Side-chain substitutions in a minibinder against a bacterial cupin

The target is a bacterial protein containing a cupin type-2 domain. Its binding site is a patch of largely nonpolar β-strand surface, bordered by loops that carry several charged residues.

Target sequence: MAEMRHAKVSELKVKHKSEQEGYEYYKRDFVPRGHADKSMVSIYEIPPLKAAYPYHYHIKNEETFYIISGEGILKTPDGERKVTAGDLLFFPADRNGAHKLVNTSAAETLVYIDFDVVHDLDVAVYPESDKIGIWGKDVNKVFRLGDEVDYYDGE

Starting binder, 64 residues: SAEDDAKNTAKAVSYLYQLGKDNPEFKPGVIEAFKHFLEDPNYSKFLTEDIKTAIREAIADLEQ

Computed backbone of the complex, before any changes:
């Protein structure tokens, strides 16, 4: 059984990723992989004009974002919409849950919390680059339909 | 090419199938992924009839 956790966001360790043009984030894990059976909870800080991830959806995991501060544009199957502080965003485990969130400010950080319902194995679909990602404990592989590729290949 | 796309897609299907065979805890995720591949236009457009048949057989085997 996982233990109850209480922390201020400022106390959480920061992981920084900036390996691909257009993609950059600072991530603070509150409920990291392996702490709970069914949940992951992280806080993301997205620098000006960046996105954390390419346009994607999950086959099993469900995601919910709460926008703490800043602004951005959210791409979904139904089009694009502006998001601002106080917005709640739910992404079902289906093609209707496809999303990409871009910080559209030239100066301010976009900050949101990501609540995920997770599973032992999940598959993410990347419709704009015809890739899938296979994610699980000790499994992190990306295929261009029929081949293994790097995560950001074609993005 | 369509032939190259089909060959590449078959590799992903084989990898997922083997994950489910070797790891019982992954079976539900693999089965769900395969069912989505057959029905989701983002995937099904890359599936030949041979690959679709292999996926259906893989689902049946994993569900035993």
């Amino acid at each position: 059984m996982a233990e109850m956790r209480h922390a201020k966001v400022s106390e959480l360790k920061v992981k920084h990723k900036s390996e691909q043009e257009g993609y950059e984030y600072y991530k603070r894990d509150f409920v990291p992989r392996g702490h709970a059976d069914k949940s992951m909870v992280s806080i993301y800080e997205i620098p000006p004009l960046k996105a954390a991830y390419p346009y994607h959806y999950h086959i099993k995991n469900e995601e919910t974002f709460y926008i703490i501060s800043g602004e951005g544009i959210l791409k979904t199957p139904d089009g694009e919409r502006k998001v601002t502080a106080g917005d709640l965003l739910f992404f079902p485990a289906d093609r209707n849950g496809a999303h990409k969130l871009v910080n559209t400010s030239a100066a301010e950080t976009l900050v949101y919390i990501d609540f995920d319902v997770v599973h032992d194995l999940d598959v993410a679909v990347y419709p704009e680059s015809d890739k899938i990602g296979i994610w699980g404990k000790d499994v992190n592989k990306v295929f261009r339909l029929g081949d293994e590729v790097d995560y950001y290949d074609g993005e | 090419s369509a032939e190259d796309d089909a060959k590449n897609t078959a590799k992903a299907v084989s990898y997922l199938y083997q994950l489910g065979k070797d790891n019982p805890e992954f079976k539900p995720g693999v089965i769900e992924a395969f069912k989505h591949f057959l029905e989701d236009p983002n995937y099904s457009k890359f599936l030949t009839e041979d690959i679709k048949t292999a996926i259906r057989e893989a689902i049946a085997d994993l569900e035993q």

The binder meets this site with its first two helices and the loop that follows them. All structures and outcomes here are computed, and none has been confirmed by experiment. Each mutant is made from and compared with the reference, the best design up to that point.

1. N8→M + Y15→F alters the binder's first helix, where N8 grazes target R144, L145 and D147, and Y15 lies against target I134, K141 and F143. In this model, the pair appears to leave the binder far worse at binding. No reliable pose emerges, so the loss cannot be assigned to either the missing amide or the missing hydroxyl.

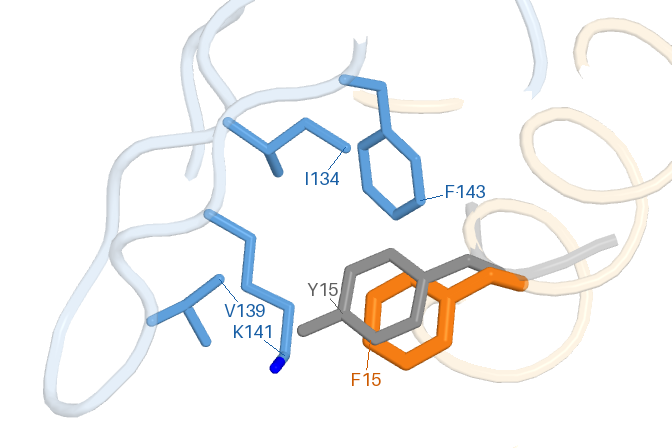
Y15→F laid onto the reference pose, with the old side chain gray, the new one orange, and target I134, V139, K141 and F143 blue. Throughout, dashed lines are the polar contacts of just the one model drawn; the text follows the consensus of the predictions, so the two can differ.

2. F37→Y + F46→T changes one ring that skims target I59 and I132 and another that rests on target D130 and L145. Predicted binding is far weaker than that of the reference. The mutant cannot be placed with confidence. Threonine may be too small to cover target L145, or the new hydroxyl at 37 may be hard to accommodate.

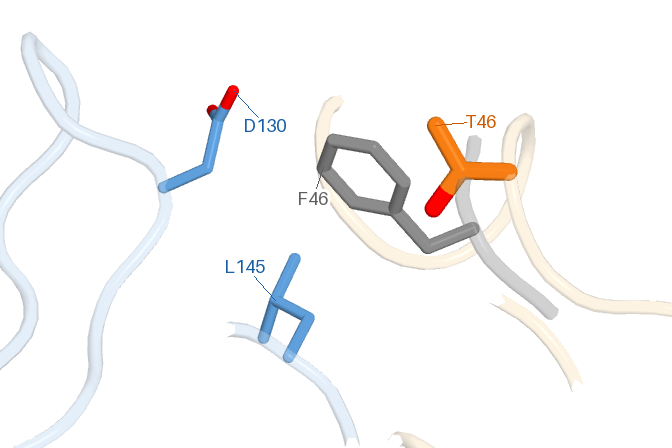
F46→T laid onto the reference pose, beside target D130 and L145.

3. A12→I enlarges a first-helix side chain that touches target F143. The binder is expected to bind about as tightly, and the reference stands. Isoleucine also reaches target I132, but binder A33 loses contact with target V123, which may offset the gain.

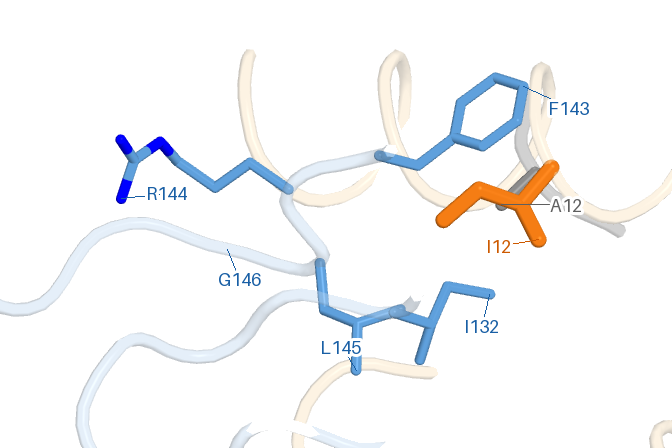
A12→I among target I132, F143 and L145.

4. D4→Q + D40→E replaces two aspartates. D4 has no steady partner on the target, while D40, in the loop, hydrogen-bonds to target Y57 and touches target R95. In this model, the pair appears to improve binding, and the mutant becomes the reference. E40 trades the hydrogen bond for a salt bridge to target R95, plausibly through its longer reach. Q4 makes no steady contact, though removing a charge there may also matter.

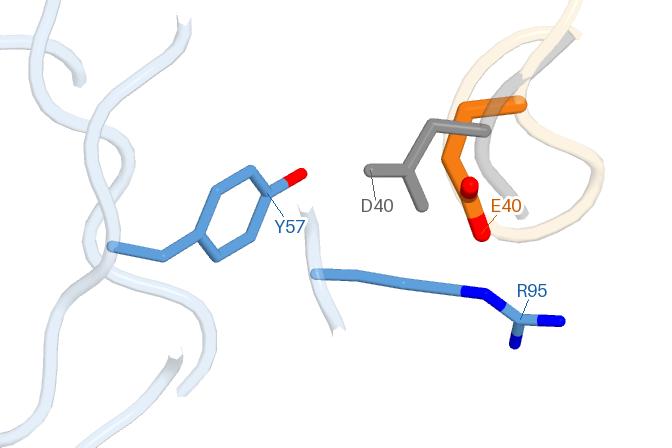
D40→E beside target Y57 and R95.

5. E25→K + F26→H affects the second helix, where both residues touch target D120 and F26 also covers target L121 and V139. Computed binding is far weaker than that of the reference. There is no dependable pose to inspect, but polar histidine may suit those two aliphatic residues poorly, and the charge reversal could contribute.

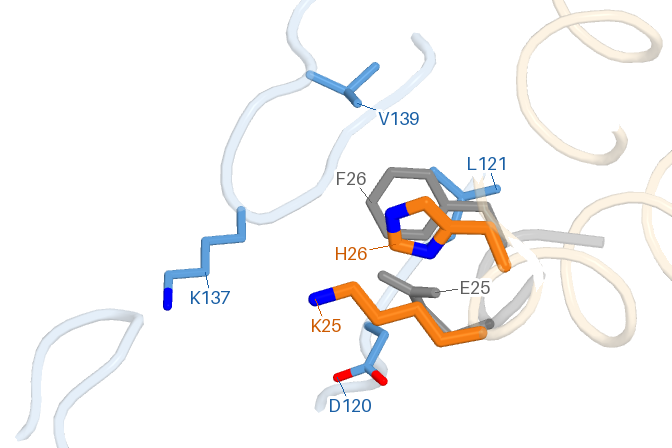
E25→K + F26→H near target D120, L121, K137 and V139.

6. L16→Y + E32→A replaces a leucine lying on target I134 and a glutamate that touches target I59 and forms a salt bridge with target K60. The binder is expected to bind much less tightly. Its placement becomes uncertain, leaving crowding by tyrosine and loss of the salt bridge as possible causes.

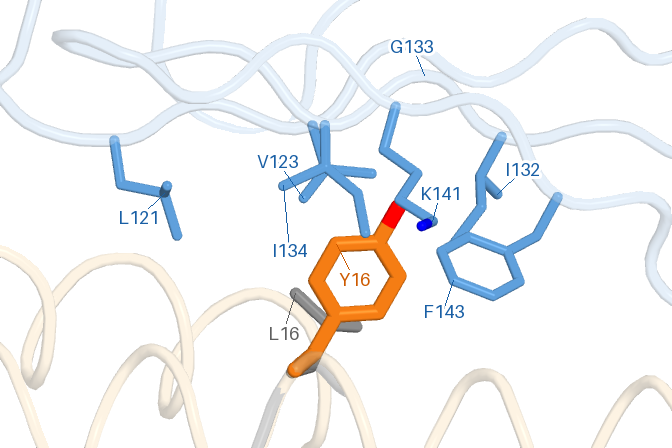
L16→Y laid onto the reference pose, among target L121, V123, I132, I134 and F143.

7. D5→S + A12→I repeats the enlargement opposite target F143 and removes an aspartate that touches target G146 and hydrogen-bonds to the backbone of target D147. In this model, the binder appears better at binding, and both substitutions are carried forward. I12 again spans target I132 and F143, S5 only brushes the target, and binder Y43 leaves target V125. Since A12→I alone was neutral on an earlier reference, removing a negative charge near target D147 may be what helps, alone or in combination.

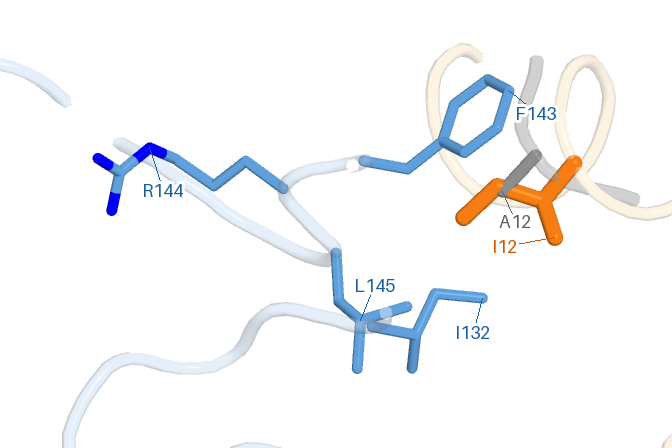
A12→I with target I132, F143, R144 and L145.

8. Y15→F + K45→R removes the hydroxyl from a ring set against target I134, V139, K141 and F143, and replaces a loop lysine that grazes target D130. Predicted binding is weaker than that of the reference. F15 keeps the same neighbors, R45 finds no steady partner, and binder Y43 regains target V125. These contacts do not readily explain the decline.

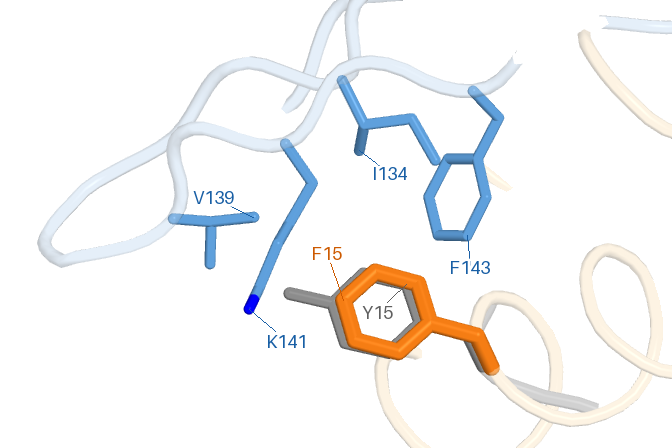
Y15→F against target I134, V139, K141 and F143.

9. F26→V shrinks the side chain covering target D120, L121 and V139. The binder is expected to bind far less tightly. Valine keeps the first two contacts but misses target V139, and other contacts shift, with binder F37 leaving target I132. This single substitution suggests that the ring's reach helps seat the second helix, although valine's low helix propensity may also count.

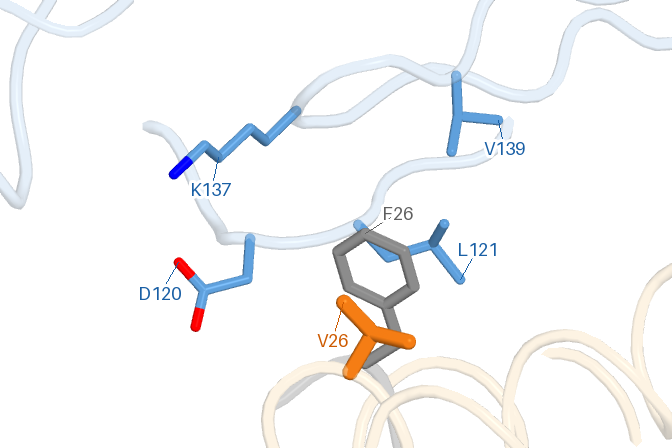
F26→V near target D120, L121 and V139.

10. E32→H + E40→D replaces the glutamate beside target I59 and K60 and shortens the one paired with target R95. In this model, the pair appears to strengthen binding, and it enters the reference. H32 adds a hydrogen bond to the backbone of target I59. Binder D40 and N42 both bond to target Y57 as binder H36 lets go of it. The new bonds may outweigh the lost salt bridge and the like charge of nearby target D94.

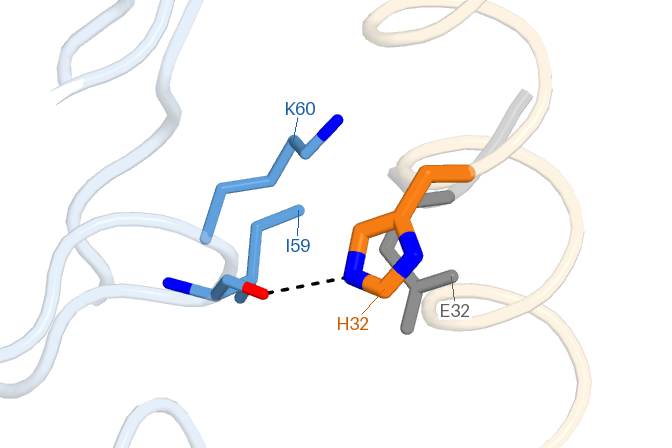
E32→H beside target I59 and K60.

11. Y15→Q + P41→T removes the ring lying over target I134, V139, K141 and F143, along with a loop proline touching target R95. Modelled binding is far weaker than that of the reference. No trustworthy pose results. Glutamine probably covers the nonpolar patch poorly, and the loop may loosen without proline.

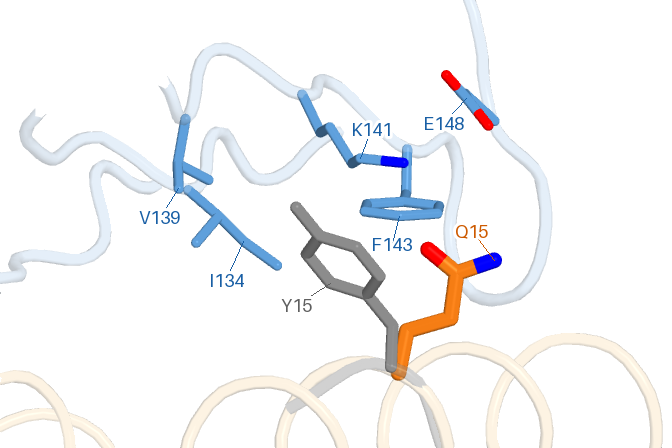
Y15→Q with target I134, V139, K141 and F143.

12. Y43→V puts a small branched side chain in place of a loop tyrosine resting on target I132. The binder is expected to bind more tightly, and this mutant becomes the reference. V43 sits against target V125 and L145 instead, and binder V30 gains contact with target L121. The smaller residue seems to fit this spot better and may let the second helix settle.

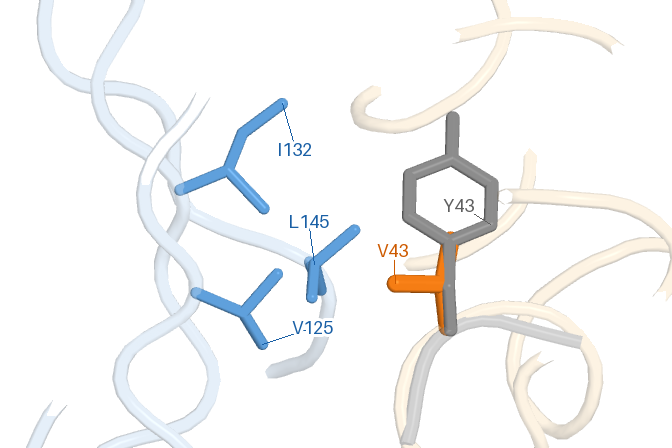
Y43→V among target V125, I132 and L145.

13. T9→Y + A33→M enlarges two lightly engaged helical residues, T9 near target L145 and A33 near target I59 and V123. In this model, the pair appears to leave the binder far worse at binding. Y9 meets target L145 and M33 meets target L121, D122 and V123, but binder V30, H32 and F37 lose packing against target L121, I59 and V123, respectively. The added bulk may wedge the second helix out of position.

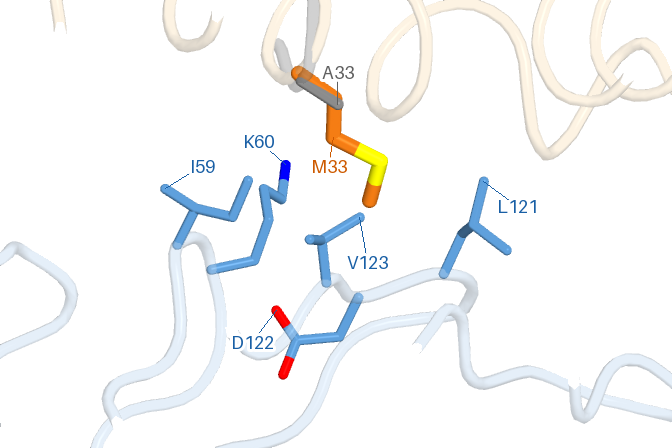
A33→M near target I59, L121, D122 and V123.

14. H36→R + F46→Y changes a second-helix histidine on target I59 and the loop ring on target D130, L145 and G146. Predicted binding is on par with that of the reference, which is retained. R36 forms a salt bridge with target D94 and hydrogen bonds to the backbone of target I59 and A93, while Y46 bonds to target D130. The cost of stripping water from these groups, together with binder V43 leaving target V125, may cancel the benefit.

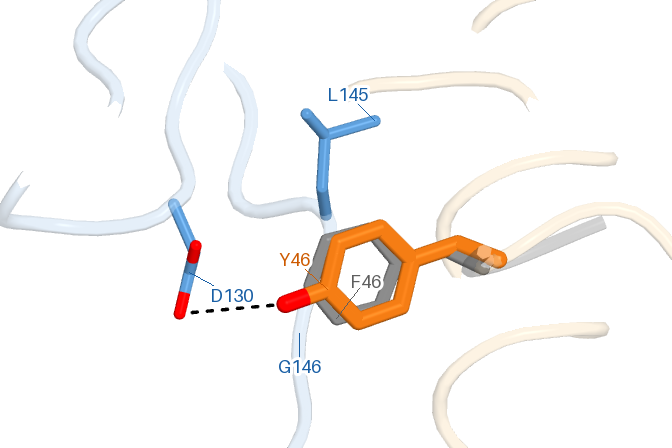
F46→Y beside target D130, L145 and G146.

15. Y15→L + F46→M exchanges two rings for nonaromatic hydrophobic side chains, one over target I134, V139, K141 and F143, the other over target D130, L145 and G146. The binder is expected to bind far less tightly. The complex has no well-defined arrangement, which suggests that hydrophobicity alone is insufficient at one or both positions.

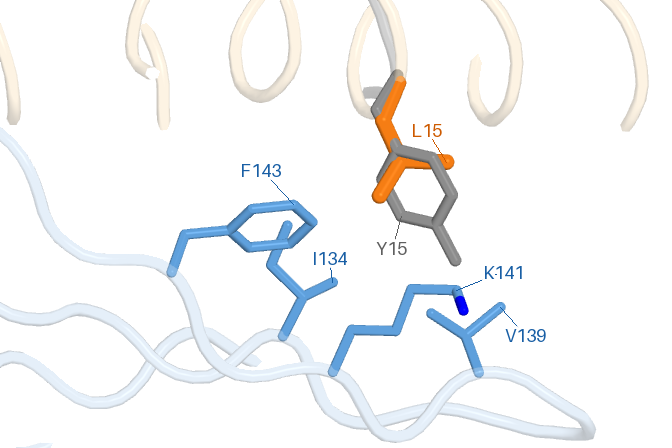
Y15→L with target I134, V139, K141 and F143.

16. Y15→T + F46→H places polar residues against those same two target patches. In this model, the pair appears to make the binder worse at binding. T15 keeps target K141 and F143 but loses target I134 and V139, a likely cost. H46 still covers target L145 and G146 and hydrogen-bonds to target D130, which also gains a salt bridge from binder K45. Keeping a ring at 46 may explain why the decline is milder than in the preceding mutant.

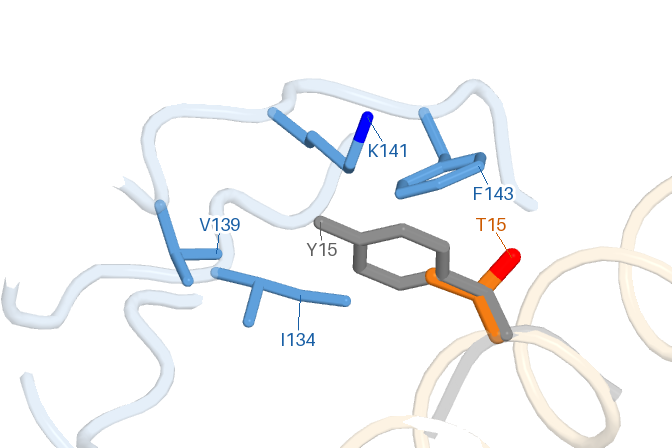
Y15→T near target I134, V139, K141 and F143.

17. H36→W + D40→Q enlarges the residue on target I59 and neutralizes an aspartate that now bonds to target Y57 and forms a salt bridge with target R95. Computed binding is weaker than that of the reference. W36 spreads across target Y57, I59 and D94, but Q40 makes neither polar interaction, and binder F37 and P41 also lose contacts. The larger ring apparently fails to compensate, and may itself disturb the fit.

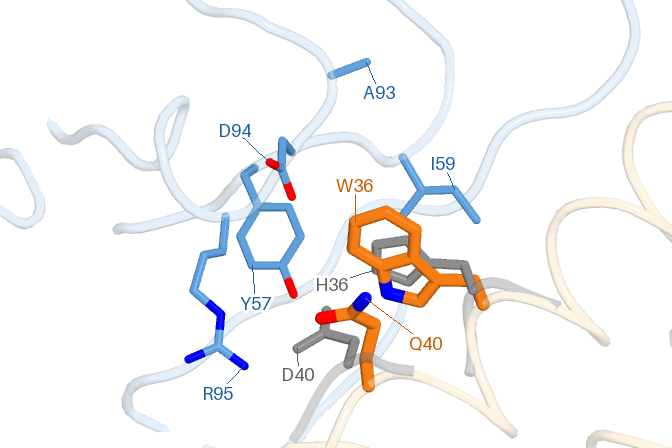
H36→W + D40→Q among target Y57, I59, D94 and R95.

18. N8→M + G29→I replaces an asparagine lying against target R144 and L145 and a second-helix glycine that scarcely reaches target K60 and L121. The binder is expected to bind less tightly. M8 only skims its neighbors. I29 engages both of its own, but binder F26 loses target V139 and binder V30 loses target L121, so bulk on this helix face may again displace useful packing.

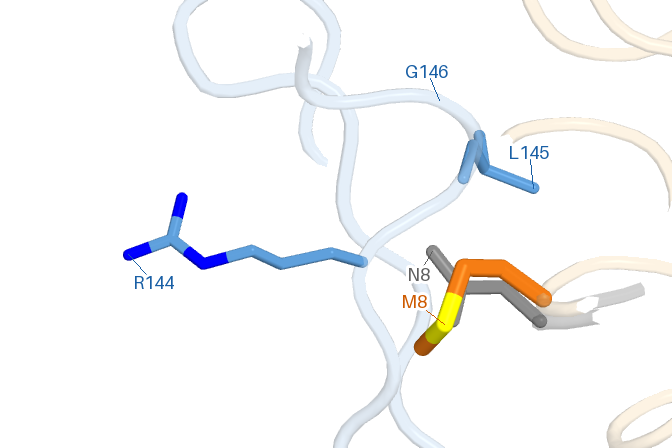
N8→M beside target R144, L145 and G146.

The best design overall is mutant 12, predicted to bind far better than the starting binder and with a confidently modelled interface. It carries D4→Q + D5→S + A12→I + E32→H + Y43→V, with position 40 back at aspartate.

Final sequence: SAEQSAKNTAKIVSYLYQLGKDNPEFKPGVIHAFKHFLEDPNVSKFLTEDIKTAIREAIADLEQ

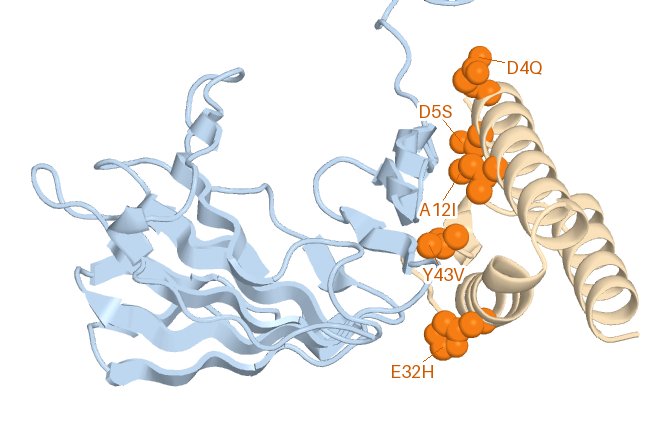
The final complex, with the target pale blue, the binder pale orange, and side chains that differ from the start shown as orange spheres.

The predictions favor a binder that covers the target's nonpolar surface with side chains of well-matched size. On the first helix, I12, Y15, L16 and L19 cover target I132, I134, V139 and F143. Every mutant lacking Y15 fares worse, although each also carries a second substitution. The clearest evidence is for phenylalanine over valine at binder position 26, spanning target L121 and V139, and for valine over tyrosine at 43. Position 46 seems best served by a ring against target L145.

At the rim, the favored design has neutral polar residues at 4 and 5 near target D147, histidine at 32 bonded to the target backbone, and an acid at 40 facing target Y57 and R95. The predictions argue against giving up the rings at 15, 26 and 46 and, on the evidence of paired substitutions only, against adding bulk at 9, 16, 29 or 33, where a larger side chain may cost more existing packing than it adds.